# Minibinder variants against the omega subunit of Pseudomonas aeruginosa RNA polymerase

Target sequence: MARVTVEDCLDNVDNRFELVMLATKRARQLATGGKEPKVAWENDKPTVVALREIASGLVDENVVQQEDIVEDEPLFAAFDDEANTEAL

Starting binder sequence: SNPAEANRIMRQMEDTRRNFALVIMPERLGIPPSEAEVLRLEQSDAEDIAFFSRLYREYMAQTERMVAAALQ

The target was the omega subunit of DNA-directed RNA polymerase, and the binder was 72 residues long. The site centred on the target helix running from Arg16 to Arg28, flanked by residues near the N-terminus and by the stretch from Lys45 to Leu51. All structures and changes in binding described here were predicted by computer, not observed in experiments.

Each variant was built on the baseline, the best design up to that point, and compared with it. Every swap was in the binder.

## Helix 3 and the loop after helix 1

The first variant had aspartate in place of Glu58 and isoleucine in place of Tyr59, both in helix 3. The starting binder could not be placed reliably on the target, so neither old residue had assignable contacts. Predicted binding stayed equally poor, and the placement remained uncertain.

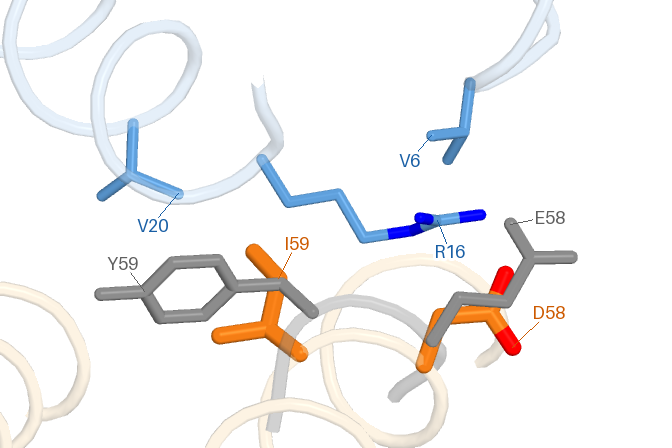
Isoleucine in place of Tyr59 and aspartate in place of Glu58 near target Val6, Arg16 and Val20, with the old binder overlaid on the new pose, old side chains gray, new ones orange and target residues blue. The close-ups each come from a single predicted structure, whose polar contacts are dashed; the description keeps to bonds found in a majority of the models.

Next came leucine in place of loop residue Arg28 and methionine in place of Asp48 in helix 3. Exchanging these charges for hydrophobic side chains left predicted binding just as poor, again without a dependable pose.

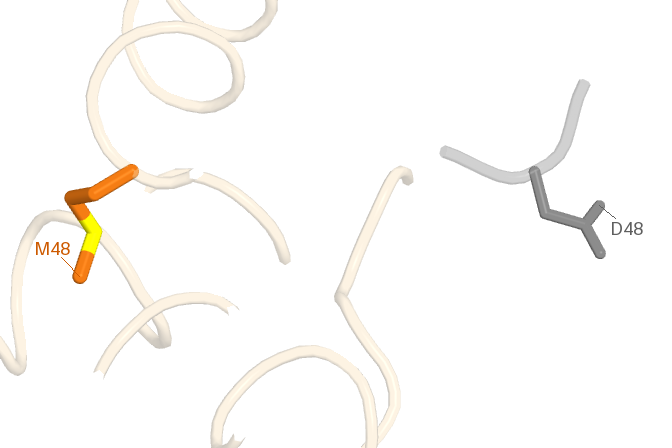
Methionine in place of Asp48, with the old binder overlaid on the new pose and no target residue near enough to draw.

Aspartate in place of Glu58 was then tried alone, keeping the charge on a shorter side chain. Expected affinity was unchanged, and no settled interface emerged.

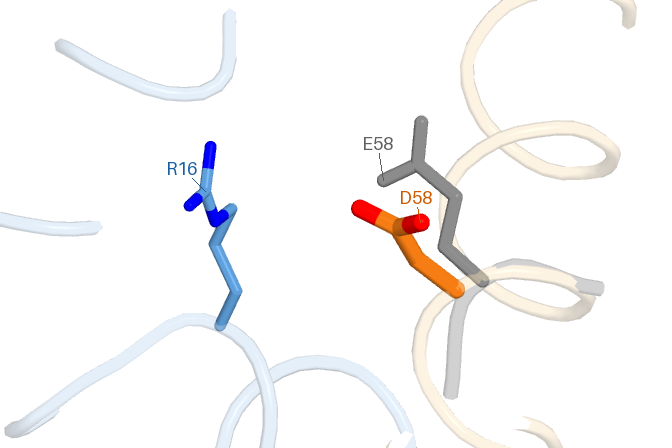
Aspartate in place of Glu58, beside target Arg16.

The following variant put lysine in place of Ile31 in the loop and isoleucine in place of Val67 in helix 3. Predicted binding was stronger, and both swaps entered the baseline. The binder now had a defined pose, although neither new residue touched the target consistently. Their contacts therefore did not explain the gain, and neither swap could be credited alone.

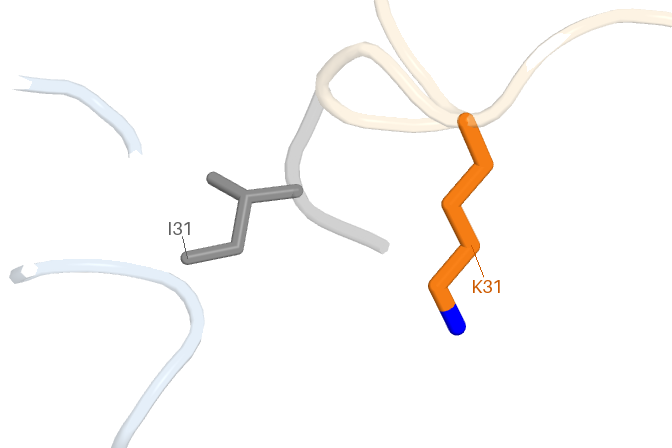
Lysine in place of Ile31, with the old binder overlaid on the new pose and no target residue within drawing range.

## The aromatic residues of helix 3

Methionine in place of Phe51 was paired with glycine in place of Tyr59. Phe51 had rested against target Met1 and Val6, and Tyr59 against target Phe17, Val20 and Met21. The pair was expected to enhance affinity greatly, and this variant became the baseline.

Met51 lay against target Val4 and Leu51, while Gly59 only grazed target Arg16, Phe17 and Val20. Elsewhere, binder Ile9 reached target Phe17, binder Leu55 met target Val6, and binder Asp48 lost its contacts with target Thr47 and Val48. Removing bulky rings may have let the helices settle more favorably, though the share of each swap was unknown.

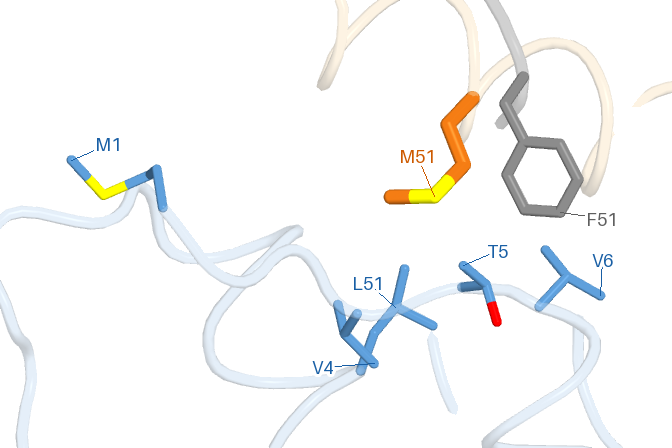
Methionine in place of Phe51, among target Met1, Val4, Thr5, Val6 and Leu51.

## Helix 1 along the central target helix

Glutamate in place of Asp15 lengthened a side chain that had made no lasting contact with the target. Predicted binding was about the same, so the baseline was kept. Glu15 formed a salt bridge with target Lys25, but the cost of desolvating and ordering two flexible side chains may have cancelled the attraction.

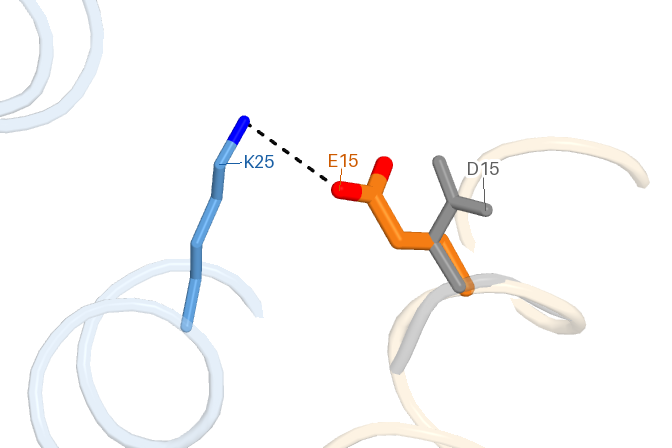
Glutamate in place of Asp15, beside target Lys25.

Alanine in place of Arg18 removed a positive charge that had sat close to another, target Arg28. The swap was expected to reduce affinity and was not retained. Ala18 made no persistent contact, and binder Gln62 lost its packing against target Asn15 and its hydrogen bond to the backbone of target Arg16. The arginine may have helped maintain the pose, or been attracted to target Glu71 and Glu73 nearby. The apparent repulsion alone was a poor guide.

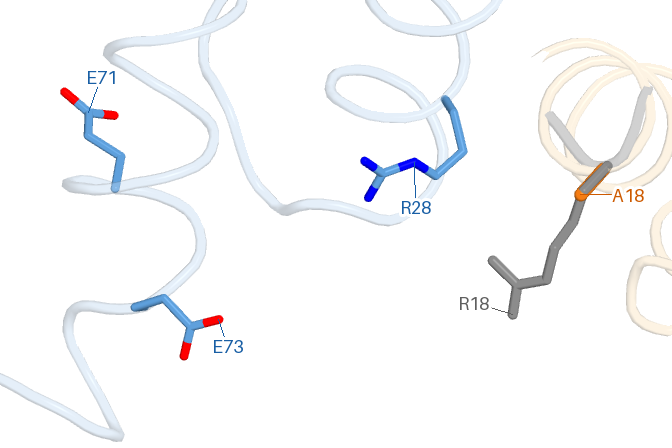
Alanine in place of Arg18, with target Arg28, Glu71 and Glu73.

Another variant carried tyrosine in place of Ile9, which had touched target Phe17, and phenylalanine in place of Val23, which had touched target Ala27 and Arg28. Predicted binding was much weaker, and the baseline stood.

Tyr9 still met Phe17, while Phe23 spread across target Ala27, Ala31, Pro46 and Thr47. However, binder Phe20, Leu22 and Met51 lost their respective contacts with target Thr24, Arg28 and Leu51. One or both larger rings probably shifted the binder at the expense of its existing packing.

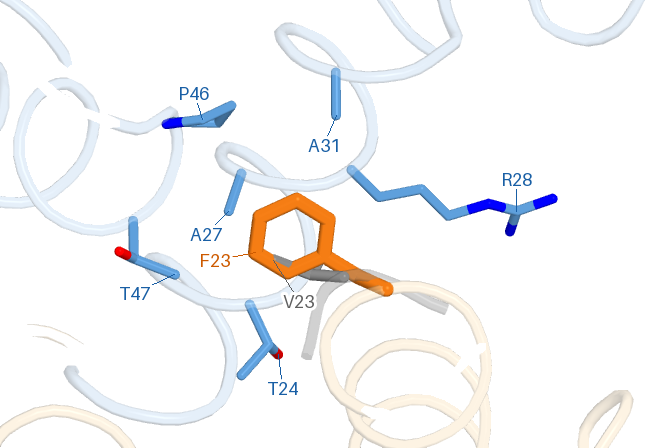
Phenylalanine in place of Val23, with target Thr24, Ala27, Arg28, Ala31, Pro46 and Thr47.

Valine in place of Thr16 was combined with alanine in place of Arg18. Thr16 had nestled against target Val20, Met21 and Thr24, and Arg18 had lain near target Arg28. This variant had weaker predicted binding and was set aside.

Val16 kept Val20 and Met21 but not Thr24, and Ala18 again had no steady partner. Binder Asn19 and Phe20 also lost packing against target Lys25 and Thr24, respectively. Because the alanine alone had already lowered predicted affinity, the valine's effect was unclear.

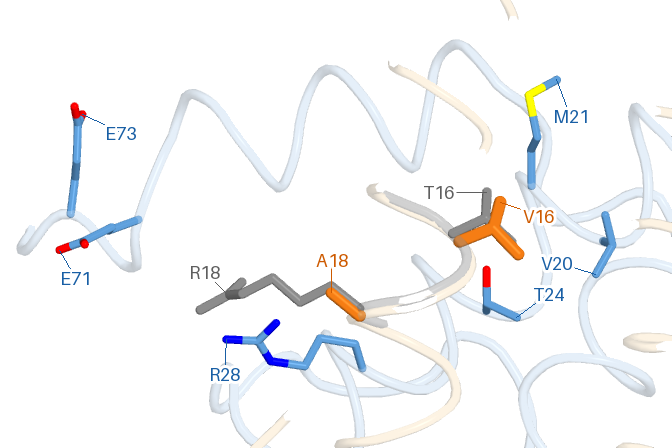
Valine in place of Thr16 and alanine in place of Arg18, with target Val20, Met21, Thr24, Arg28, Glu71 and Glu73.

## Around target Phe17 and Thr24

Methionine in place of Phe20 came with aspartate in place of Gly59. Phe20 had leaned on target Thr24, and Gly59 had lightly brushed target Arg16, Phe17 and Val20. Together the swaps were expected to reduce affinity sharply, and neither was kept. No reliable pose remained. A carboxylate beside hydrophobic Phe17 and Val20 could have been costly, as could the loss of the Phe20 ring.

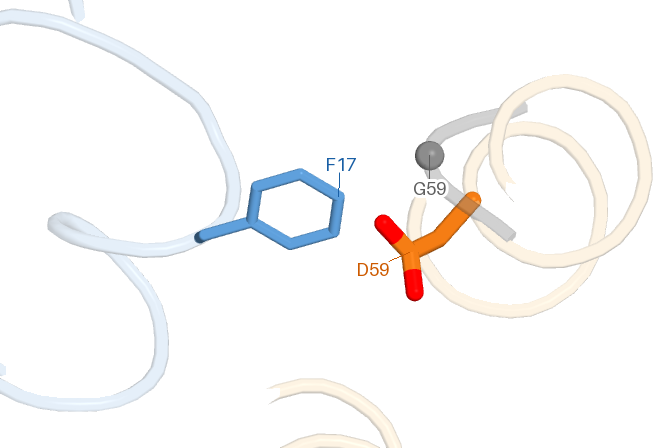
Aspartate in place of Gly59 near target Phe17, with the old binder overlaid on the new pose.

The next variant had glutamate in place of Gln62 and alanine in place of Thr63. Gln62 had packed against target Asn15 and Phe17 and hydrogen-bonded to the backbone of Arg16 and Phe17, while Thr63 had also touched Phe17. Predicted binding was far weaker, leaving the baseline unchanged. The binder could no longer be placed with confidence. Glutamate adds a charge and lacks glutamine's side-chain hydrogen-bond donor, which may have suited this backbone site poorly.

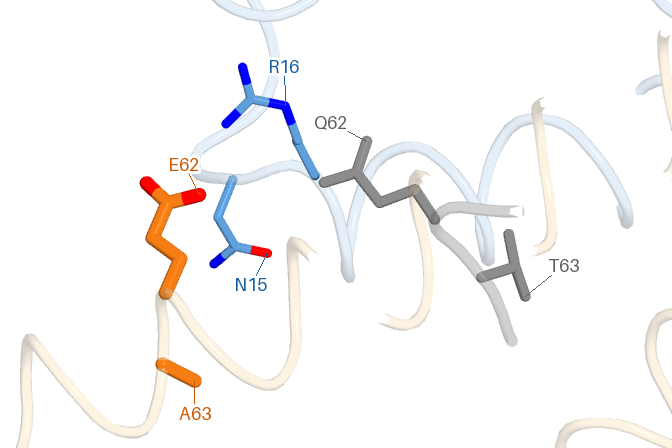
Glutamate in place of Gln62 and alanine in place of Thr63 near target Asn15 and Arg16, with the old binder overlaid on the new pose.

Glutamate in place of Gln62 was also tried with aspartate in place of Ser44, a loop residue without a regular target contact. Again predicted binding was much weaker, the pose became uncertain, and the variant was dropped. Glu62, common to both variants, was the likeliest cause, although it was never tested alone.

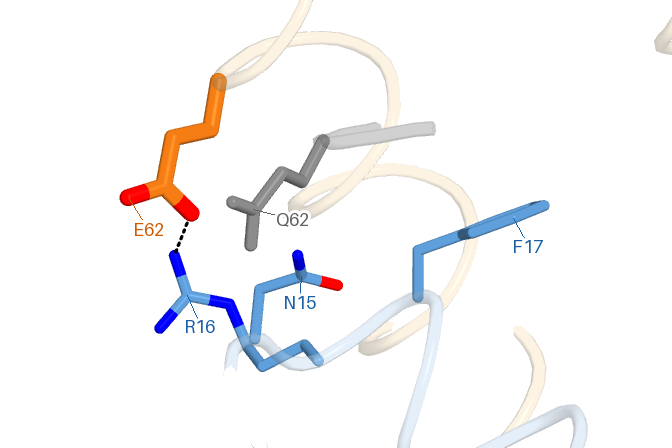
Glutamate in place of Gln62, with target Asn15, Arg16 and Phe17.

Glycine in place of Thr63 removed a side chain that had rested on target Phe17. This single swap was expected to enhance affinity, and it joined the baseline. Gly63 only skimmed the ring, but binder Met13 now reached it, and binder Asp48 regained target Val48. Binder Asn19 stopped packing against target Arg28, though a hydrogen bond linked them. The extra room may have let Phe17 fit better between helices 1 and 3, outweighing glycine's usual cost to a helix.

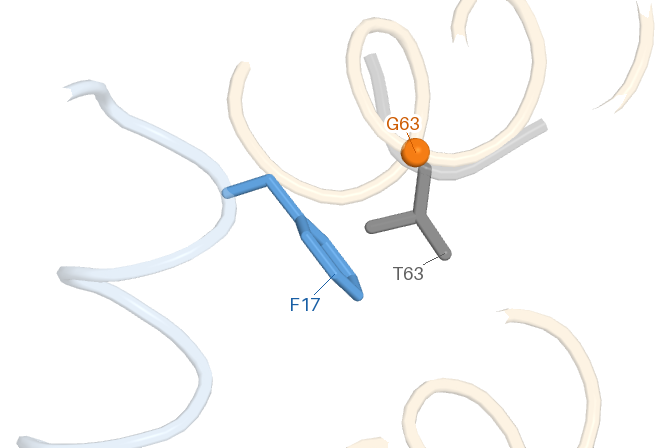
Glycine in place of Thr63, beside target Phe17.

Aspartate in place of Asn19 was then paired with alanine in place of Gly63. Asn19 had touched target Thr24 and Lys25 and hydrogen-bonded to target Arg28, while Gly63 had scarcely met target Phe17. Expected affinity was essentially unchanged, and the baseline stayed.

Asp19 kept Thr24 and formed a salt bridge with Arg28, and Ala63 packed against Phe17. Binder Glu47 picked up target Met1 and Ala2, but binder Thr16 lost target Thr24 and binder Asp48 lost target Val48. These gains and losses may have balanced.

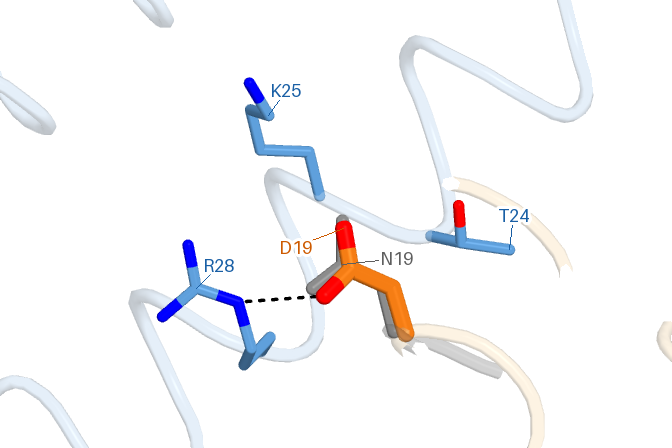
Aspartate in place of Asn19, with target Thr24, Lys25 and Arg28.

## The whole interface

The best design overall carried Lys31, Met51, Gly59, Gly63 and Ile67. Its predicted binding was far stronger than that of the start, and its interface was modelled with confidence.

Final binder sequence: SNPAEANRIMRQMEDTRRNFALVIMPERLGKPPSEAEVLRLEQSDAEDIAMFSRLYREGMAQGERMIAAALQ

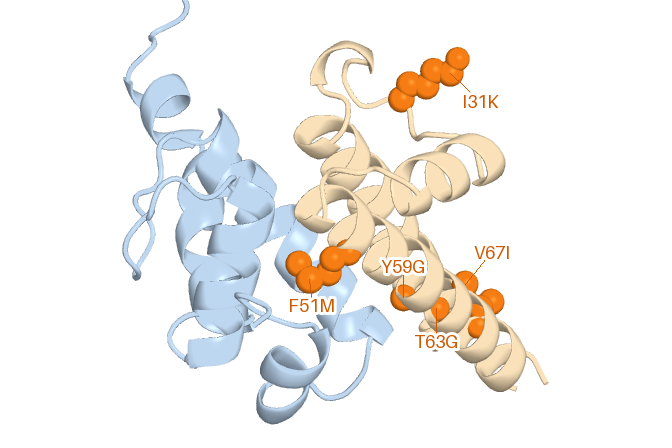
The final complex, with the target pale blue, the binder pale orange and side chains that differ from the start as orange spheres.

The predictions favored a largely hydrophobic face built from helices 1 and 3. Binder Ile9, Met13 and Met66 gathered around target Phe17, while binder Met51, Phe52, Leu55 and Tyr56 covered a patch including target Val6, Val20, Ala23 and Leu51. Binder Thr16, Phe20 and a compact Val23 followed the target helix from Val20 to Arg28.

Among polar residues, the predictions favored arginine at binder position 18 and neutral glutamine at 62, against the target backbone. The best design also paired binder Asp48 with target Lys45, binder Glu58 with target Arg16, and binder Asn19 with target Arg28. Added salt bridges from positions 15 and 19 brought no evident gain.

Near target Phe17, the predictions favored leaving room, with glycine at binder positions 59 and 63, although alanine at 63 appeared tolerable in one pairing. They disfavored removing Arg18 and, on the evidence of paired swaps only, placing acidic residues at 59 or 62 or aromatic rings at 9 and 23 together.